A phenylalanine in a loop is the only aromatic residue at this binding site, where it keeps company with helices bearing methionines, leucines and several positively charged side chains. The target is an SCP2 domain-containing protein from the Asgard group, possibly just one domain of it, and the binder is a two-helix minibinder of 68 residues.

Target sequence: MAKFATQEWADQYVKAINDNKNYKEAAGPSGFPPNGWEGDFIFEIEPSGPVSDKITMWIGLYHGDCTGAKILDEGEKWKLLKPGEEKSGDIDYEVEFVYSAKYDSWVKILKKELDPIRALLSGQAKLQGDMAKVMRATKAAQELVNSTTMFETEFW

Starting binder: MKTSKQLDRELDAVIRATLLVAHILKNNPDISPEEREELEEQLDRLMAEQMDLIERIAEAMKRERAAQ

The predicted pose of the binder on its target:
């Protein structure tokens, strides 16, 4: 059991994603044209309910694999890449997307009460980055949420 | 059978329609509760159509790889 949005939780999530054959199919070369999903995220868990300060999580996603996940502290730098911009390596975490929602909405997503793509369409979540690309990833997004059911989450 | 590229073009059109419906729902507070329900149902149908196309694209890609 790990508390949501802690580093312990993030480490279990990485293992769960990489063990999820359905995610690998949906986000790999066989399920996401042309070669699989390529795009790292910053997840922002905005204050609501028991969470008083924003929590920032980086997650690396590449061709059906999760390359890592990290809860970022104040000293860690990240950057949202512009369309077509290549990673320079000068910033610790360079991402293609930022997905933001209040803690209470994140709880609904993890409990499968709110689809993460539907959350964007309703405004319960916000996306920075290529929305059309994310919309094409509905199956993969559902499997990222299904991966959180492969281990036990403690909510705040 | 449609190619993965033909299906991809259909998916683009469905995604554009989905984003338009979502925009209307977010930016028109004066729509009636009945009209809102109709748009929400249309959004659900569009998302189901997106999922169907995504699965069919994956199937088409498998056929195309097997044919080379």
């Amino acid at each position: 059991m790990a508390k949501f949005a802690t580093q312990e939780w993030a480490d279990q999530y990485v293992k769960a994603i990489n063990d999820n054959k359905n995610y690998k199919e949906a986000a790999g070369p066989s399920g996401f044209p042309p070669n699989g999903w390529e795009g790292d995220f910053i997840f922002e868990i905005e204050p609501s309910g028991p969470v008083s300060d924003k929590i920032t999580m980086w997650i690396g996603l590449y061709h059906g694999d999760c390359t890592g996940a990290k809860i970022l502290d104040e000293g860690e730098k990240w950057k949202l890449l512009k369309p077509g911009e290549e990673k320079s390596g000068d910033i610790d975490y360079e991402v293609e997307f930022v997905y933001s929602a209040k803690y209470d909405s994140w709880v609904k997503i993890l409990k499968k009460e709110l689809d993460p793509i539907r959350a964007l369409l309703s405004g319960q979540a916000k996306l920075q980055g290529d929305m059309a690309k994310v919309m094409r990833a509905t199956k993969a997004a559902q499997e990222l949420v299904n991966s959180t059911t492969m281990f036990e989450t403690e909510f705040w | 059978m449609k190619t993965s590229k033909q299906l991809d073009r259909e998916l683009d059109a469905v995604i554009r329609a989905t984003l338009l419906v979502a925009h209307i729902l977010k930016n028109n507070p004066d729509i009636s509760p009945e009209e809102r329900e109709e748009l929400e149902e249309q959004l659900d149908r569009l998302m189901a159509e997106q999922m169907d196309l995504i699965e069919r694209i994956a199937e088409a890609m498998k056929r195309e790889r097997a044919a080379q």

All structures and outcomes here are computed, with each change judged by a score for the predicted interface, not by experiment. Every trial makes one or two swaps in the parent, the best design so far. The swaps always belong to the binder, and the residues they touch belong to the target.

## Trial 1: D12Q/E55D

D12, on the binder's first helix, forms a salt bridge with target R136, while E55, on the second, only grazes K139. With both swapped, the design is level with the parent by the score, and the parent stays. Q12 hardly reaches R136, but D55 pairs with K139, so one salt bridge may simply replace another.

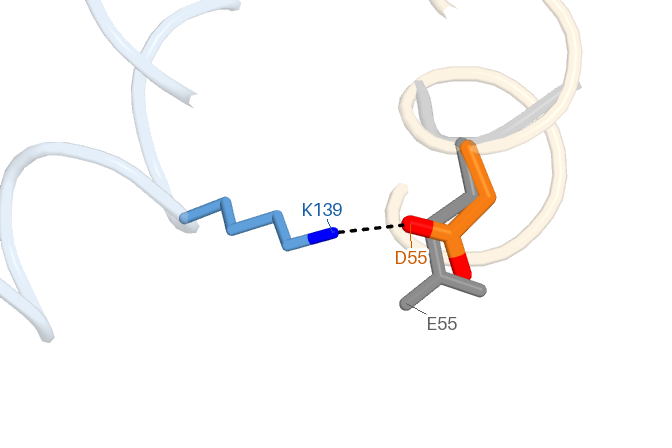
E55D beside target K139, with the old side chain gray, the new one orange and target residues blue, as in all the close-ups. Throughout, dashed lines are the polar contacts of just the one model drawn; the discussion ignores those that don't recur across predictions.

## Trial 2: E40H/M47R

Both positions lie on the second helix. E40 brushes target R118, and M47 rests against I117, R118 and L121. By the score, this pair is far inferior. The binder adopts a different pose, in which neither new residue holds a steady contact. An arginine forced into a largely greasy patch beside R118 is a likely cause, although the two swaps cannot be separated.

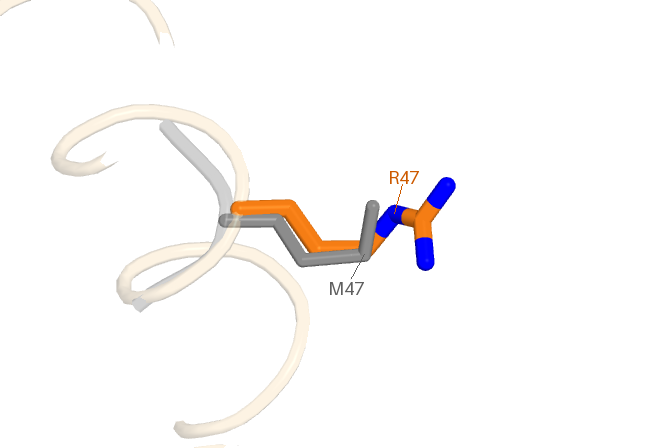
M47R, with the old binder laid onto the new pose and no target residue close enough to draw.

## Trial 3: M61L

Late in the second helix, M61 leans on P33 in the target's loop. Leucine makes no real difference to the score and is not kept. It meets the same proline, suggesting that either nonpolar side chain serves here.

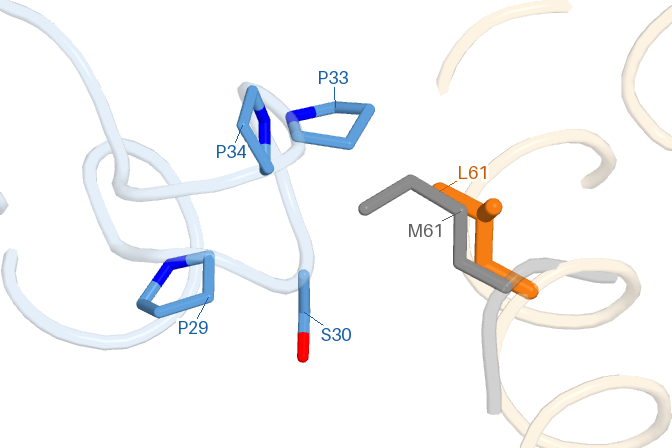
M61L with target P29, S30, P33 and P34.

## Trial 4: K26L

K26, near the end of the first helix, lies against target S122. The leucine version is superior by the score and becomes the parent. L26 keeps that contact, while farther away binder D8, L11 and I54 settle against F32, the loop phenylalanine. The L11 contact with R136 and the M61 contact with P33 disappear. Leucine may suit this uncharged edge better than lysine does, though the benefit could also come from the altered packing around F32.

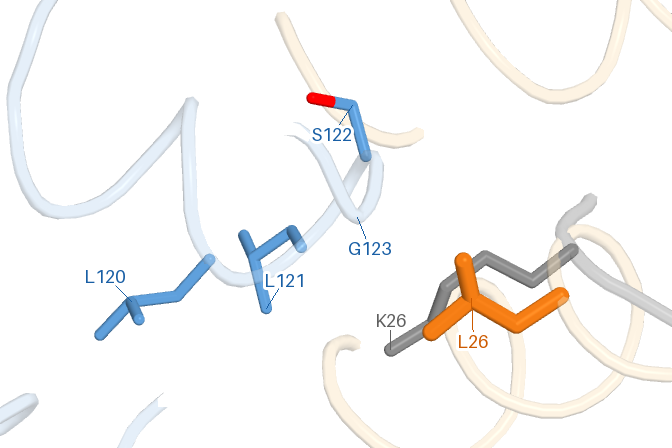
K26L with target L120, L121, S122 and G123.

## Trial 5: L19A/M51L

On the first helix, L19 sits against target M135; on the second, M51 touches T138 and K139. The double swap is inferior by the score and is dropped. L51 keeps both neighbors and adds Q142, but A19 has no lasting contact, and the three new contacts with F32 vanish. Removing hydrophobic bulk at 19 is a plausible cause, though this trial does not isolate it.

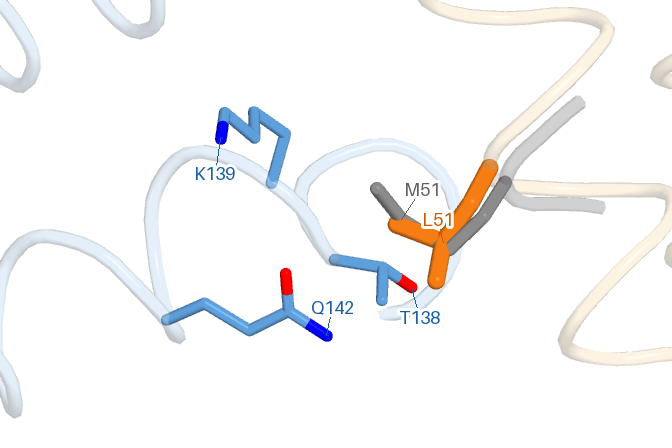
M51L with target T138, K139 and Q142.

## Trial 6: Q50H

Q50, midway along the second helix, makes only glancing contact with target M135. The score rates histidine superior, so H50 joins L26 in the parent. The ring rests on M135 and forms hydrogen bonds with its backbone and with T138. Elsewhere, binder L26 gains G123 and I54 gains K139, while a few other contacts fade. A closer fit against this target helix probably helps, but the shares owed to shape and to hydrogen bonding are unclear.

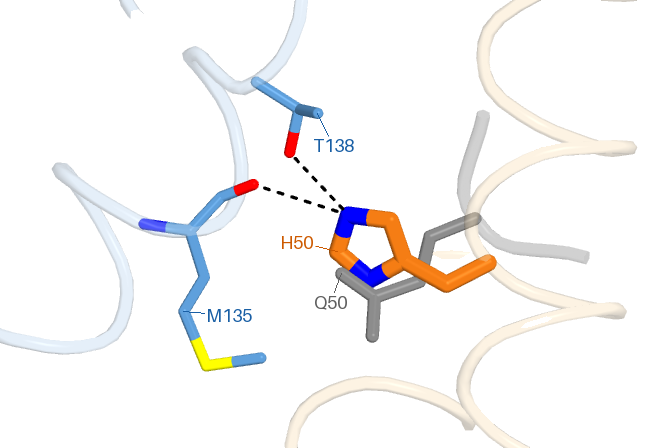
Q50H with target M135 and T138.

## Trial 7: L20K

L20, on the first helix, has no steady partner on the target. Lysine leaves the score about where it was, and the parent is retained. K20 finds no partner either, which probably explains why so different a side chain is tolerated.

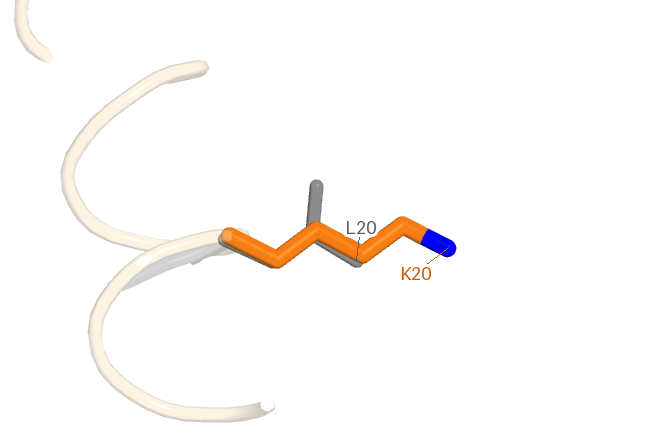
L20K, with no target residue close enough to draw.

## Trial 8: A22L/M51Y

A22 faces target L121 from the first helix, and M51 contacts T138 from the second. Enlarging both gives a design on a par with the parent, and neither swap is kept. L22 still meets L121, and Y51 adds a hydrogen bond to D115 while remaining on T138. Binder L26 loses G123. There seems to be room for the extra bulk, but no net reward.

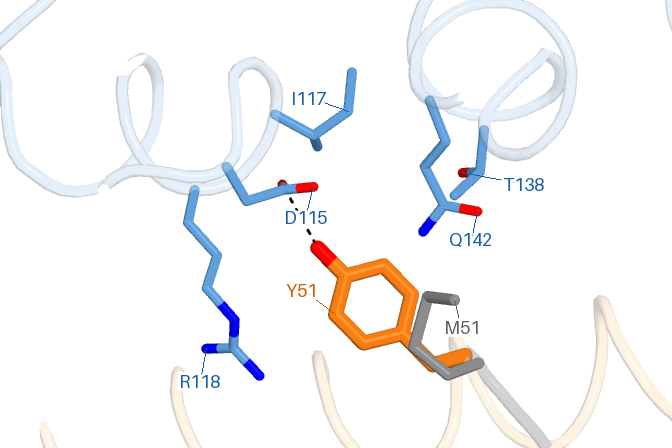
M51Y with target D115, I117, R118, T138 and Q142.

## Trial 9: L11E/M47E

L11, on the first helix, rests on target F32, and M47 lies across R118 and L121. With glutamate at both positions, the design is inferior by the score. E47 forms a salt bridge with R118 but gives up L121, E11 leaves F32, and binder H50 loses both hydrogen bonds. A new charge pair apparently cannot repay these losses, although either swap could be responsible.

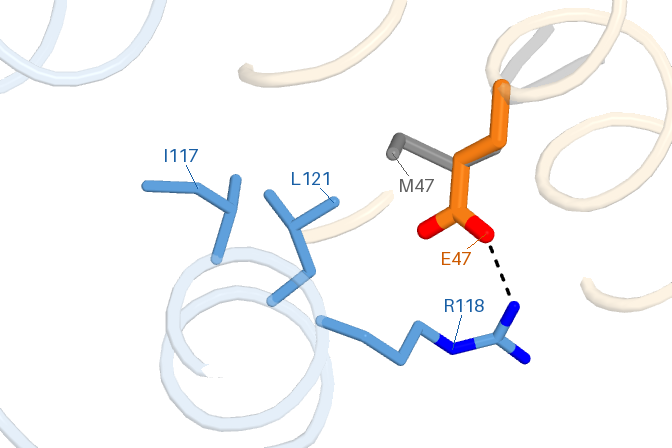
M47E with target I117, R118 and L121.

## Trial 10: L26P

L26 lies against target G123 at the edge of the site. Proline proves inferior by the score, so leucine stays. P26 makes no steady contact, and binder M47 and I54 lose R118 and K139, respectively. Proline has a shorter reach and lacks the backbone NH needed for helical hydrogen bonding, so it may both remove a contact and distort the helix end.

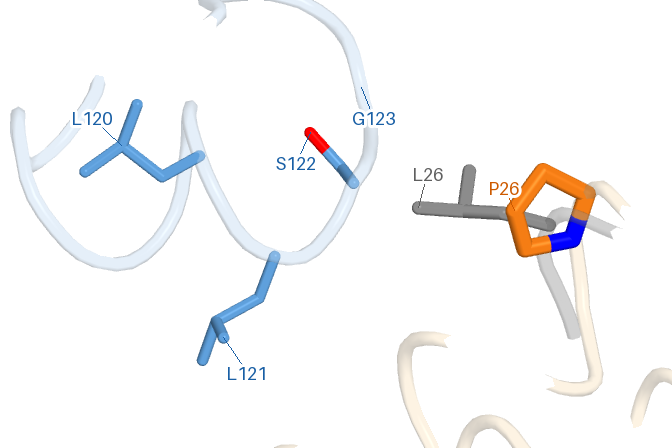
L26P with target L120, L121, S122 and G123.

## Trial 11: L19M

In the current parent, L19 nestles against two target methionines, M131 and M135. A methionine in its place ties with the parent by the score and is not adopted. M19 keeps both contacts and also reaches A132. Leucine apparently covers this nonpolar patch well enough already.

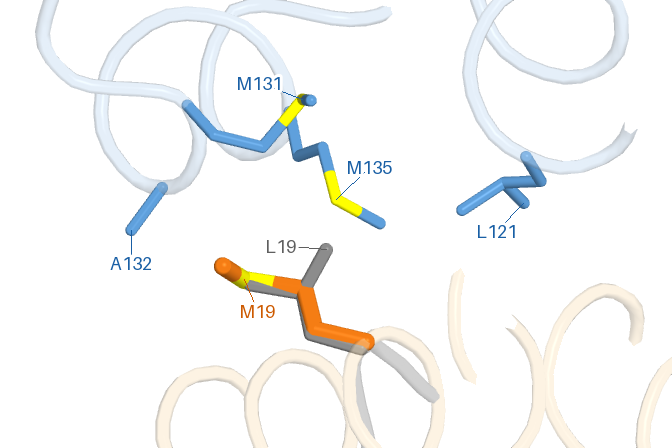
L19M with target L121, M131, A132 and M135.

## Trial 12: M51A

M51 rests on target T138. Trimming it to alanine leaves the score essentially unchanged, and the parent stands. A51 has no steady contact, so the methionine seems to contribute little. This also makes L19A the likelier culprit in trial 5, although leucine at 51 has not been tested alone.

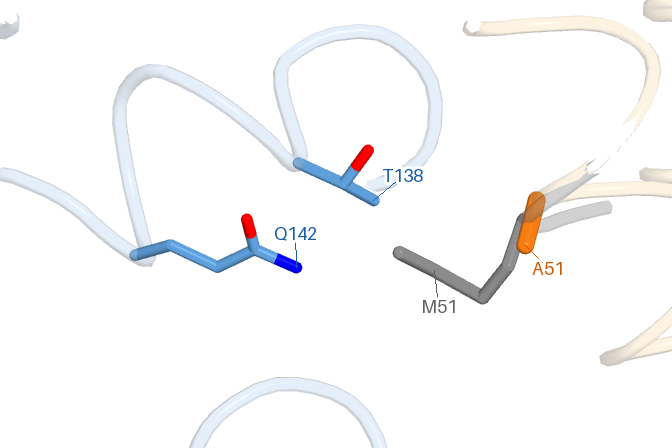
M51A with target T138 and Q142.

## Trial 13: R65K

Near the binder's C-terminus, R65 donates a hydrogen bond to the backbone of target S30. The score rates lysine about equal, and arginine is retained. K65 only skims S30. The lost bond is probably worth little at the rim of the interface, where water can take its place.

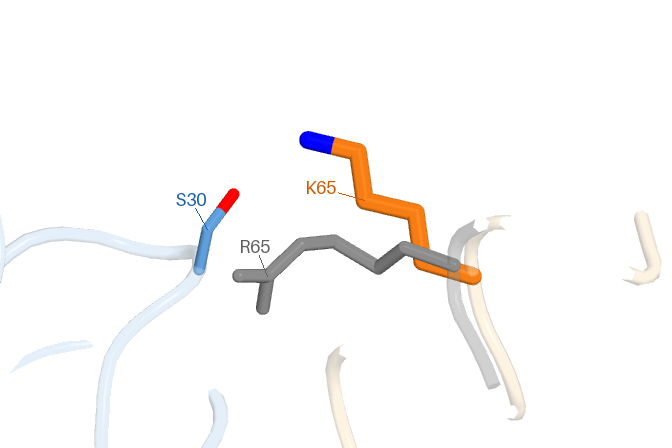
R65K with target S30.

## Trial 14: L19N

This swap puts an amide where L19 contacts target M131 and M135. The result is inferior by the score and is discarded. N19 makes only faint contact with L121 and the two methionines, while binder L26 loses G123 and I54 loses K139. Asparagine is close to leucine in size, so its polarity probably fits poorly among these nonpolar neighbors. It is also a weaker helix former.

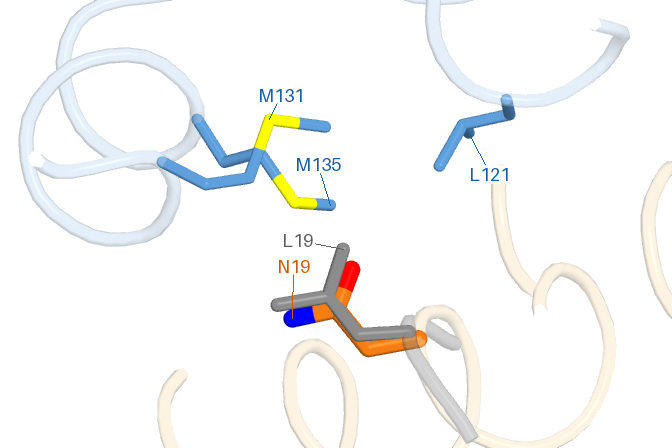
L19N with target L121, M131 and M135.

## Trial 15: D8S/T18A

Both swaps shrink side chains on the first helix. D8 touches target F32 and forms a salt bridge with R136, while T18 contacts L121 and M135. Together they are superior by the score, and both pass into the parent.

S8 keeps F32 without the salt bridge, and A18 scarcely meets M135. Other binder residues gain contacts: L11 with R136, M47 with M135, and H50 with T138 in place of its packing on M135. Smaller side chains may let the helices seat better, and alanine favors a helix more than threonine does, but neither swap can be credited alone.

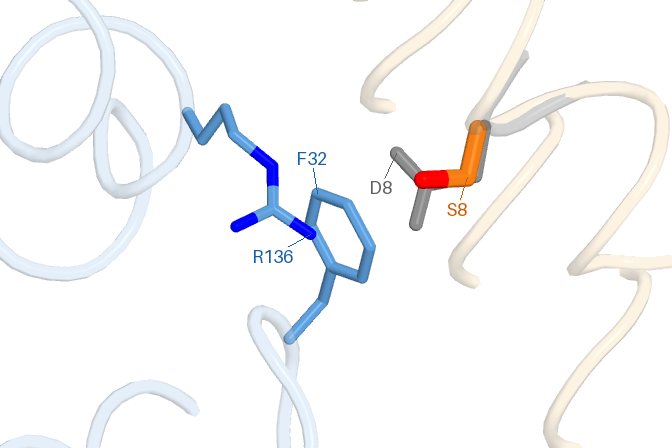
D8S with target F32 and R136.

## Trial 16: H50L

H50 lies against target T138 and forms hydrogen bonds with it and with the M135 backbone. By the score, leucine is an even match, so histidine stays. L50 keeps the packing on T138 without either bond. Binder E40 and L43 pick up contacts with R118, including a salt bridge from E40, while S8 and L26 lose their partners. Filling this space may matter more than the hydrogen bonds, or the gains at R118 may offset their loss.

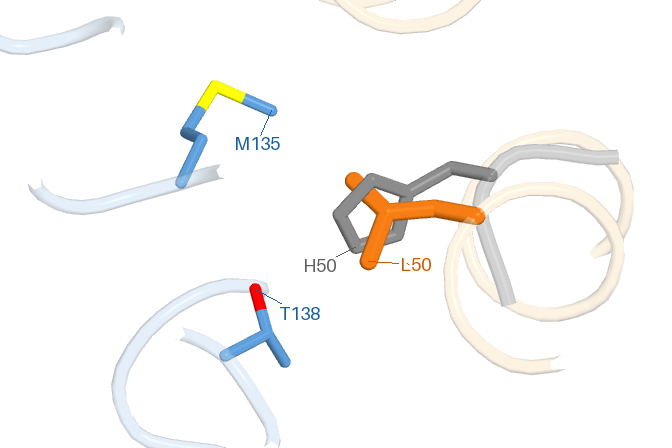
H50L with target M135 and T138.

## Trial 17: L19V

Here the L19 side chain, which contacts target M131 and M135, becomes shorter and branches closer to the backbone. The design scores much like the parent and does not replace it. V19 touches both methionines only lightly. Since asparagine also makes weak contact yet fares worse, nonpolar character seems more important here than a snug fit.

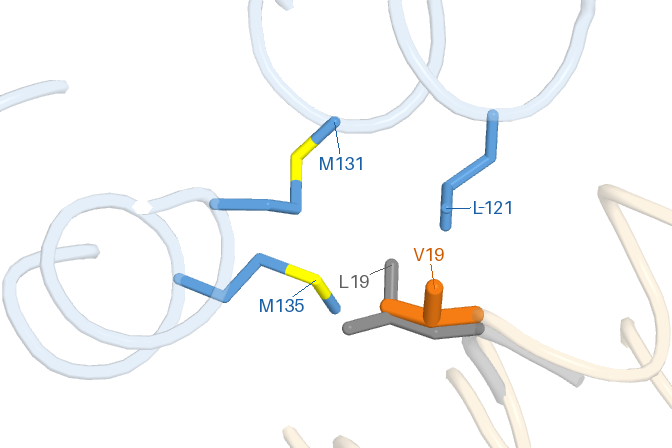
L19V with target L121, M131 and M135.

## Trial 18: L43P

L43, within the second helix, presses against target L121. The proline design is inferior by the score and is set aside. P43 leaves L121 and just grazes R118. Its neighbor M47 shifts from R118 and M135 toward I117, and binder M61 loses G31. Lost hydrophobic contact and a disturbed helix are both likely contributors.

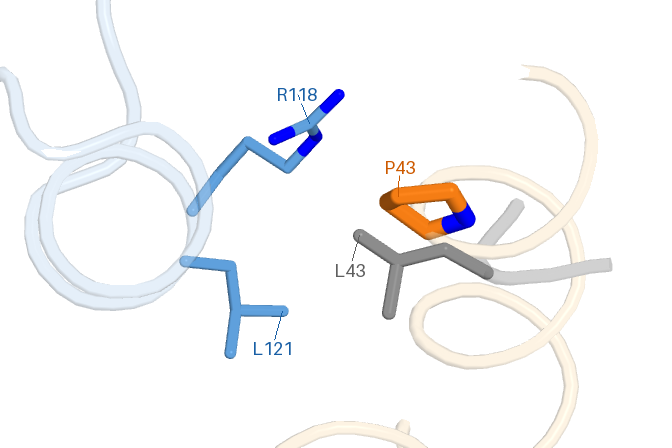
L43P with target R118 and L121.

## The final design

The best design is the one from trial 15, carrying D8S/T18A/K26L/Q50H. It is far superior to the start by the score, and its interface is predicted with confidence, though whether it really binds is unknown.

Final binder: MKTSKQLSRELDAVIRAALLVAHILLNNPDISPEEREELEEQLDRLMAEHMDLIERIAEAMKRERAAQ

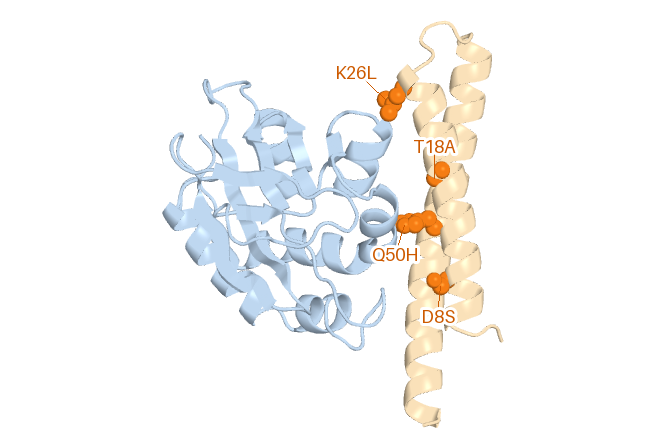
The final complex, with the target pale blue, the binder pale orange and the side chains that differ from the start shown as orange spheres.

## What this target wants

The predictions favor nonpolar cover for target L121, M131 and M135, supplied by binder I15, L19, A22, L43 and M47. Leucine, methionine and valine all serve at 19. In the final model, binder L11, I54, I57 and M61 gather around target F32, although I15, I54 and I57 were never varied.

Around this core, the predictions prefer leucine at 26, beside target S122 and G123, and histidine or leucine at 50, against T138. The small pair S8 and A18 is favored as a combination. Salt bridges from binder D12, D44 and E55 to target R136, R118 and K139 complete the modelled interface, but extra polar bonds do not reliably improve it. Positions 20, 51 and 65 tolerate the swaps tested there alone.

The predictions argue against asparagine at 19 and proline at 26 or 43. From paired swaps, they also suggest avoiding alanine at 19 and charged side chains at 11 and 47, even when a salt bridge is on offer.